Reshaping a minibinder against a SeqA domain protein

The surface covered by the binder in this tutorial is a patch made of a short strand, a helix and nearby loops. It belongs to a SeqA N-terminal domain-containing protein from Aurantimonas coralicida. All structures and binding effects here are computed, and would need testing at the bench.

The target sequence: MKTIDIDIEVHKRIEADRTAFEETENEILRRLLGLPKFDCHQAIKGNFDESGGRAAWSSGGVSLSHGSQLEMHYGGRKIEAKIDDGAILYNGERYKAPSPAAIKAVVDCGGPPAARNGWNDWSVLLPNGTKRSISSMR

The starting 72-residue minibinder: SINYVYIIAGDDKVVKIPEEDLLSIEKVLDDENDSKALLVKTKSGKEYLLKAKDPDDDFAVIIGKKIIDLNN

Backbone model:
Amino acid sequence: MKTIDIDIEVHKRIEADRTAFEETENEILRRLLGLPKFDCHQAIKGNFDESGGRAAWSSGGVSLSHGSQLEMHYGGRKIEAKIDDGAILYNGERYKAPSPAAIKAVVDCGGPPAARNGWNDWSVLLPNGTKRSISSMR
Amino acid sequence: SINYVYIIAGDDKVVKIPEEDLLSIEKVLDDENDSKALLVKTKSGKEYLLKAKDPDDDFAVIIGKKIIDLNN
């Protein structure tokens, strides 16, 4: 994702063309520039921050897009995972649920094979640079 | 050394048994009670019924260094 600074006059022009609250500025700008409507067949190289037709992971009312980055902490270490086409991918293994992934991560770090709530352990890194526990999104 | 199987339900229930004693692990759904559980049978004859405390709780099974994801 790339950001640009715009002045108030540019902002006012963008908003003057808005047709719905949920419409993004990117959608407005694409319309103003005469670009085709965004859809799933737009051969997007989503190797950064776009899903490109890959599935989100959904469970318990939470949906995380393909490519979403996850992290947790154990023993002073940061442990990373990601959403890969509908699953939690940790250390080359795909998981349907957060707790098995968290338990494996802890065991891999030398911790005990004990009960833990992976919904509280894993946080998603949001595009704005903040982190939220996935349990807070339920 | 002895390898153990750990069967975990949510964040508060663990069963630890020797791997050689494990006979079966079965998912049991009780629609009438809206409960999800694992039924663990052992070769020694002991059985464990692990019920999830929350319908959204996760199960995990650890055998040695491997994790088995029984969630759907």

Each step edits the best binder so far, called the parent, and is judged against it.

The starting binder has no reliable pose on the target, so its residues have no known partners. What happens with I8→L and I62→M in its strands and N71→G in its tail? Predicted affinity falls, and the parent stays. The variant has no reliable pose either, so contacts offer no explanation.

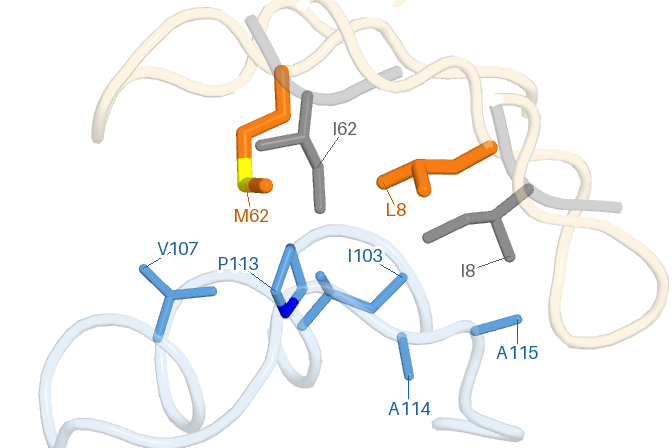
I8→L and I62→M near target I103, P113 and A115, with old side chains gray, new ones orange and target residues blue. These views use one predicted model apiece and draw its polar contacts as dashes; the discussion ignores those that don't recur across predictions.

What if I8→L comes instead with V14→A, in the second strand, and N71→T, again at positions without known partners? This variant scores below the parent in silico and is set aside. Its placement remains uncertain, and no single edit can be blamed.

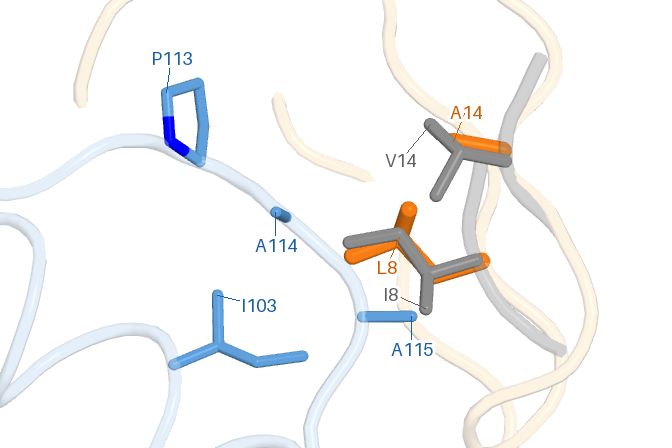
I8→L and V14→A near target I103, P113, A114 and A115.

How does D69→M fare alone, trading a charge with no assigned contact for a greasy side chain in the last strand? It is expected to reduce affinity and is dropped. The loss belongs to this edit, though without a trustworthy pose its cause is unclear.

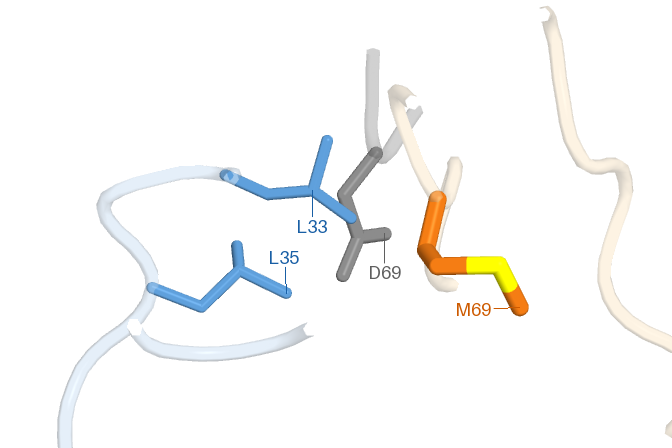
D69→M near target L33 and L35, with the old binder laid onto the new pose.

Still without known partners, what do the loop edits D11→S and D58→E do alongside the strand edit I62→V? Predicted affinity rises, and the variant becomes the parent. A defined pose appears. Binder E58 rests against target A97 and S99 and hydrogen-bonds to S99, including its backbone, and to W119. Binder V62 meets target P113, while S11 grazes target A115. Glutamate reaches one carbon farther than aspartate, which may bring those donors within range, but all three edits share the credit.

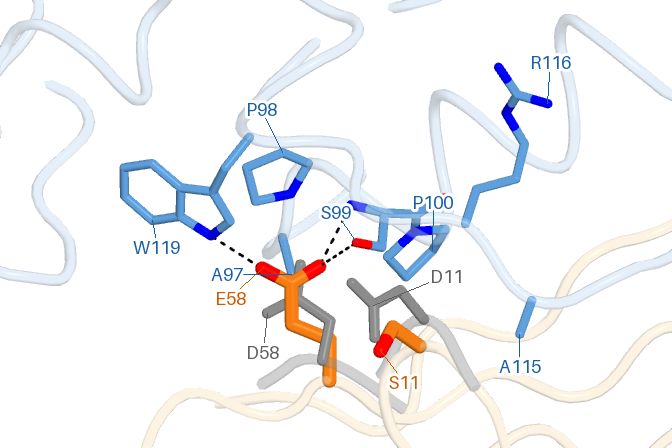
D58→E and D11→S near target A97, S99, A115 and W119.

Binder E58 now holds those bonds, neighboring F59 brushes target P100, and D69 lies against target Y95, K96 and P100 while hydrogen-bonding to the backbone of K96 and A97. What follows from E58→D, F59→E and D69→Y? The variant is expected to be a much weaker binder and is discarded. The pose becomes uncertain again, plausibly because both hydrogen-bonding sites are disturbed at once.

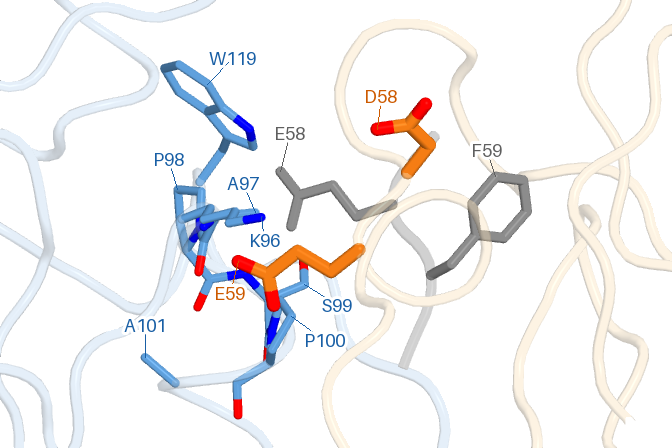
E58→D and F59→E near target A97, S99, P100 and W119, with the variant laid onto the earlier design's pose.

Binder I67, in the last strand, sits against target Y95, P100 and K104. What does removing one methyl group with I67→V do? The edit is expected to enhance affinity and is kept. V67 contacts target P100, I103 and K104. Valine stays hydrophobic and strand-friendly, and its smaller size may let the strand settle better against the target helix.

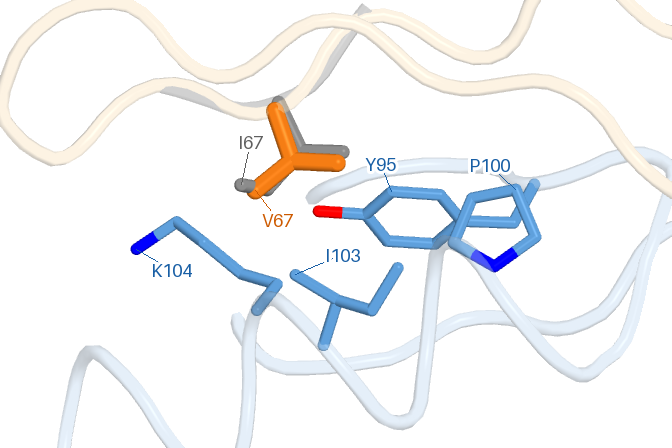
I67→V near target Y95, P100, I103 and K104.

Binder K36 lies in a strand with no lasting target contact. Does K36→R, which keeps the positive charge, matter? It outperforms the parent in silico and is carried forward. R36 has no lasting contact either, so the interface does not explain the gain.

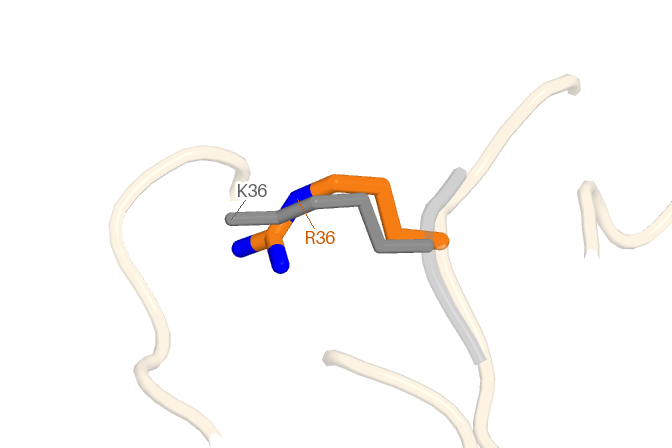
K36→R, with no target residue close enough to be drawn.

Binder K13 grazes target A115, E20 has no steady partner, and loop residue K65 leans on target V107 while making a backbone hydrogen bond to K104. What comes of K13→Q, E20→K and K65→G? Predicted affinity rises, and all three join the parent. Q13 still grazes A115, K20 stays clear, and G65 only skims K104 and V107. Binder V14 also stops packing against A115. Lost contacts hardly explain a gain, although glycine may ease the turn, or removing a positive charge near target K104 may help.

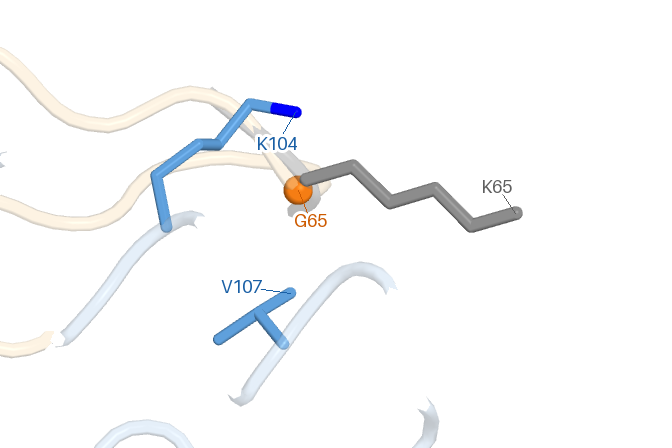
K65→G near target K104 and V107.

Binder V14 now just brushes target P113, and loop residues N3 and S35 have no regular partners. How do N3→P, V14→M and S35→P compare? Predicted affinity is essentially unchanged, so the parent stays. M14 reaches target A114 and neither proline engages the target. The added contact brings no net benefit in this combination.

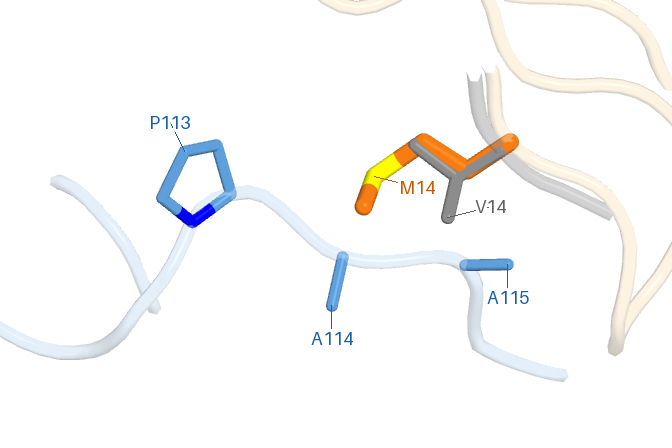
V14→M near target P113, A114 and A115, with the old binder laid onto the new pose.

Binder I8 nestles against target I103, A114 and A115, E58 bonds to target S99 and W119, and F59 skims target P100. What about I8→Y, E58→D and F59→M? The variant scores far below the parent in silico and is dropped. No dependable pose remains. Aspartate may again fall short of its partners, and tyrosine may crowd a hydrophobic spot.

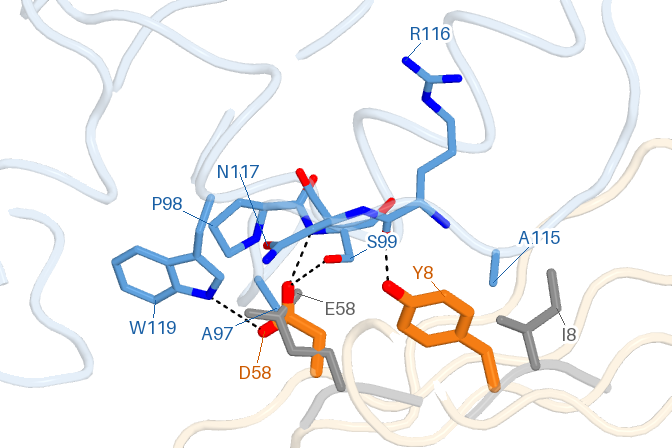
E58→D and I8→Y near target S99, A115, N117 and W119.

Binder S11 rests on target N117, Q13 grazes target A115, and G65 lightly touches target K104 and V107. What is the effect of S11→Y, Q13→W and G65→D? Predicted affinity falls sharply, leaving the parent in place. Yet Y11 lies against target R116 and N117 and hydrogen-bonds to N117, and D65 makes a backbone bond to K104. W13 has no steady contact. These contacts do not account for the loss, which might reflect strain in the binder's turns.

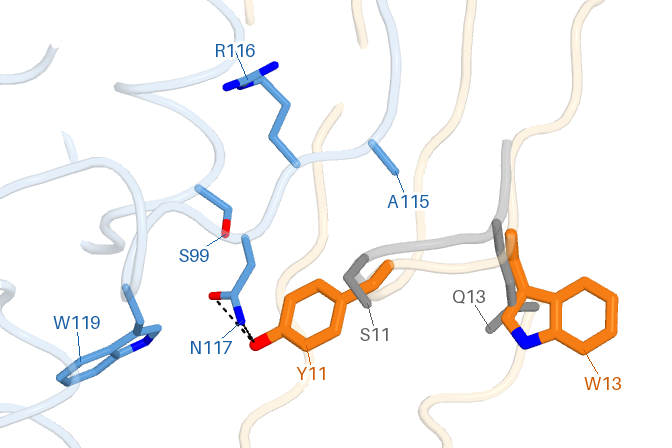
S11→Y and Q13→W near target A115, R116 and N117.

With binder S11 on target N117, R36 away from the interface, and D69 bonded to the backbone of target K96 and A97, how do S11→K, R36→I and D69→K fare? They are expected to reduce affinity greatly and are not kept. The pose is no longer reliable. A lysine side chain cannot accept hydrogen bonds from backbone amides, and at position 69 it may also be repelled by target K96.

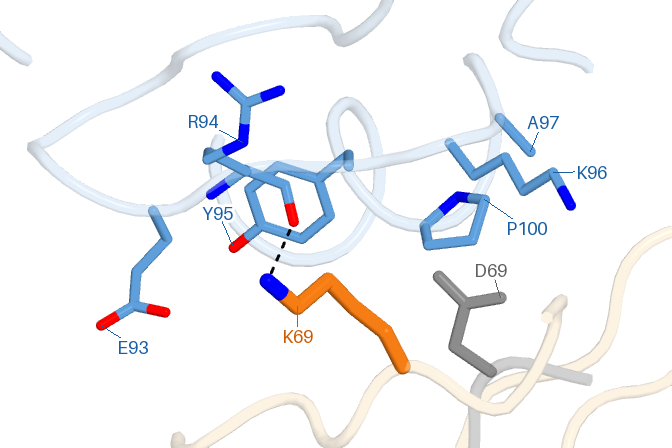
D69→K near target Y95, K96, A97 and P100.

Binder D12 lies in a loop just touching target A115, while E58 and D69 bond along the target's K96 to S99 stretch. What do D12→N, E58→L and D69→Y produce? The variant underperforms badly in silico and is set aside. Its placement is uncertain, probably because neither leucine nor tyrosine can reproduce the bonding of a carboxylate.

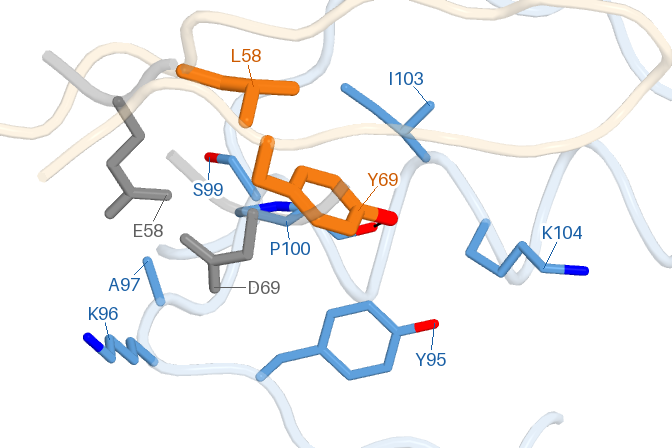
E58→L and D69→Y near target Y95, K96, A97 and S99.

Binder A9, in the first strand, and S35 lack steady partners, while V14 brushes target P113. What if V14→M and S35→P return, this time with A9→V? This variant is expected to be a stronger binder and becomes the parent. M14 lightly touches target P113, A114 and A115, and neither V9 nor P35 engages the target. Since the same pair was neutral alongside N3→P, either V9 helps, perhaps by firming its strand, or P3 had masked a benefit.

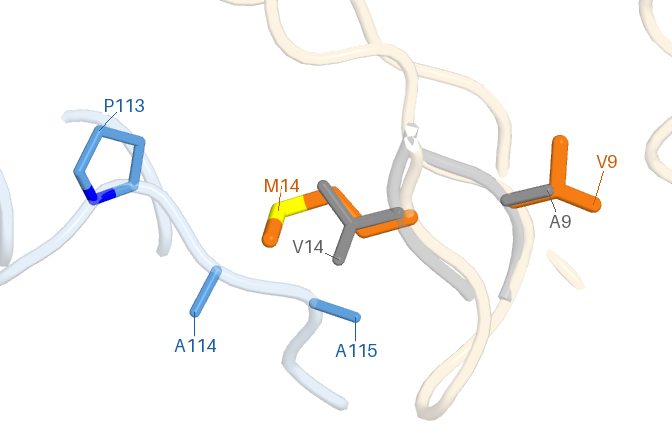
V14→M and A9→V near target P113, A114 and A115.

Binder Y6 lies on target P113, I8 against target I103, A114 and A115, and G10 skims target A115 and R116. What happens with Y6→L, I8→H and G10→Y? Predicted affinity drops steeply, and the edits are discarded. Y10 hydrogen-bonds to target N117 and R138, but L6 loses its contact, H8 only grazes A115, and binder S11 leaves N117. The new polar bonds apparently cannot repay the lost hydrophobic packing.

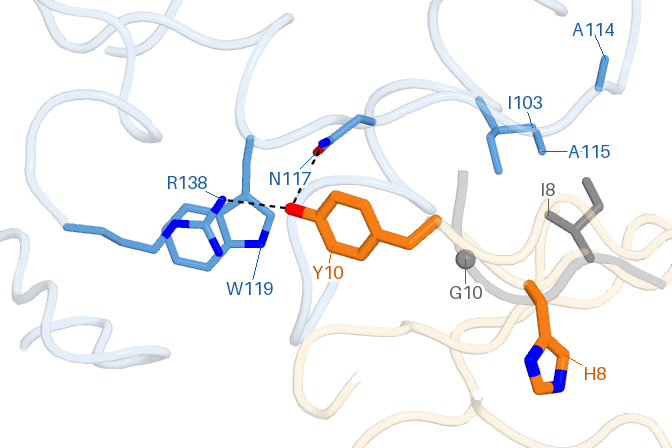
I8→H and G10→Y near target I103, A115, N117 and R138.

Given binder Y6 on target P113, Q13 near target A115 and M14 skimming the target's P113 to A115 loop, how do Y6→R, Q13→L and M14→W perform? They score far below the parent in silico, so it stands. R6 still meets P113 and L13 still grazes A115, but W14 has no lasting contact. Binder I8 also loses target I103, and S11 loses target N117, suggesting that this edge of the binder shifts.

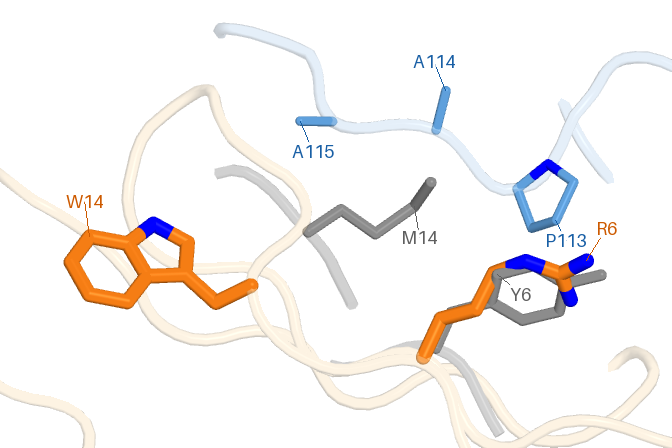
Y6→R and M14→W near target P113, A114 and A115.

What of Y6→L, E58→V and F59→Y, replacing the binder residues that respectively cover target P113, bond to target S99 and W119, and brush target P100? The variant is expected to bind much more weakly and is dropped. It has no dependable pose. Valine has no side-chain acceptor, which fits the earlier losses involving position 58, though the other edits may contribute.

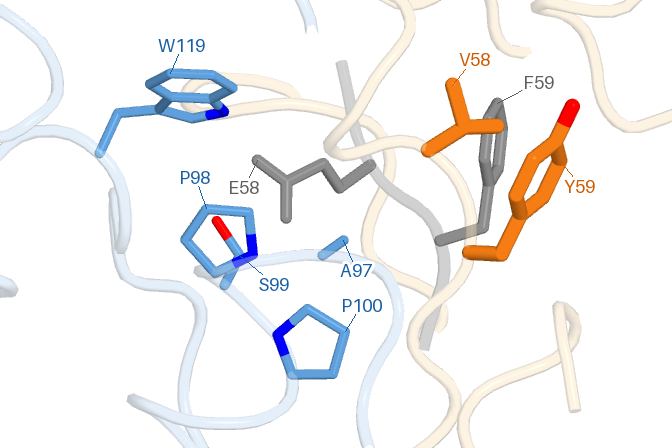
E58→V and F59→Y near target S99, P100 and W119.

Binder Y6 covers target P113, I8 spans target I103, A114 and A115, and strand residue K66 just reaches target K104. What do Y6→M, I8→V and K66→L do? Predicted affinity falls a long way, and the parent is retained. M6 and L66 keep the old partners, and binder G65 gains a backbone bond to K104, but V8 holds only A115. The trim that suited position 67 may leave a gap here.

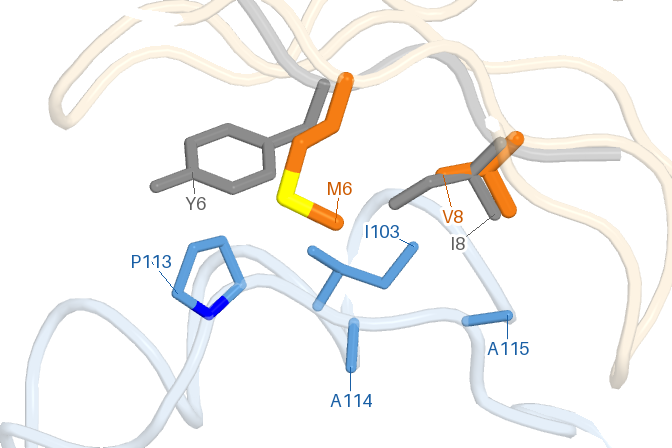
I8→V and Y6→M near target I103, P113, A114 and A115.

Binder N71 rests on target A97 and makes a backbone hydrogen bond to target K96, while Y6 covers target P113 and D12 grazes target A115. How do Y6→W, D12→N and N71→Y turn out? The variant underperforms by a wide margin in silico and is not kept. W6 and N12 retain the old contacts, but Y71 has none that lasts, and binder N72 takes over A97. A displaced tail is one plausible cause.

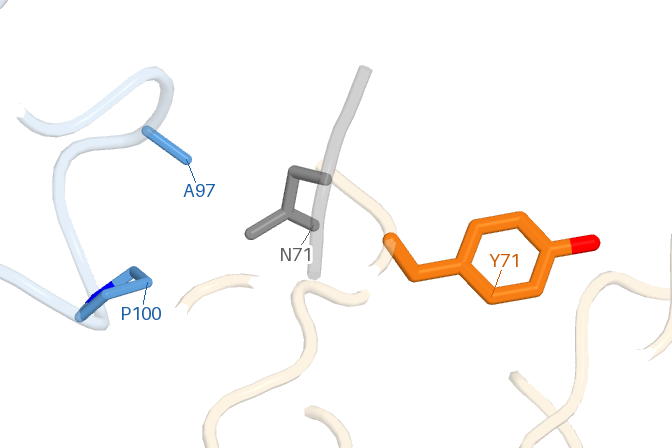
N71→Y near target A97 and P100.

The best design overall is therefore the parent formed by A9→V, V14→M and S35→P. It also carries D11→S, D58→E, I62→V, I67→V, K36→R, K13→Q, E20→K and K65→G. It has a confidently modelled interface and is predicted to bind far more strongly than the start.

Its sequence: SINYVYIIVGSDQMVKIPEKDLLSIEKVLDDENDPRALLVKTKSGKEYLLKAKDPDDEFAVVIGGKVIDLNN

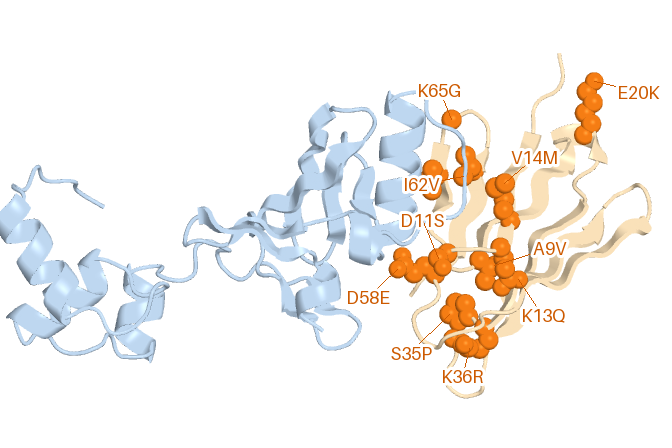
The final complex, with the target pale blue, the binder pale orange and side chains that differ from the start as orange spheres.

For this target, the predictions favor acidic side chains that accept hydrogen bonds: binder E58 at target S99 and W119, and binder D69 at the backbone of target K96 and A97. Once a pose existed, every variant changing either lost it, although always alongside other edits. Binder N71 extends this edge along K96 and A97, and D56, never edited, forms a salt bridge with target R138.

They also favor closely fitted hydrophobic packing. Binder V67 lies against target Y95, P100, I103 and K104, where valine is predicted to beat isoleucine, and A60 meets target P100. Binder I8 covers target I103, A114 and A115, while Y6 and V62 share target P113. At the rim, a small S11 rests on target N117.

The predictions argue against shortening E58 or making it hydrophobic, removing or reversing the charge of D69, and replacing I8, Y6 or N71, though most of this evidence comes from combined edits. They also discourage bulky aromatics at binder positions 10, 11, 13 and 14, since variants carrying them have much lower predicted affinity even when new hydrogen bonds appear.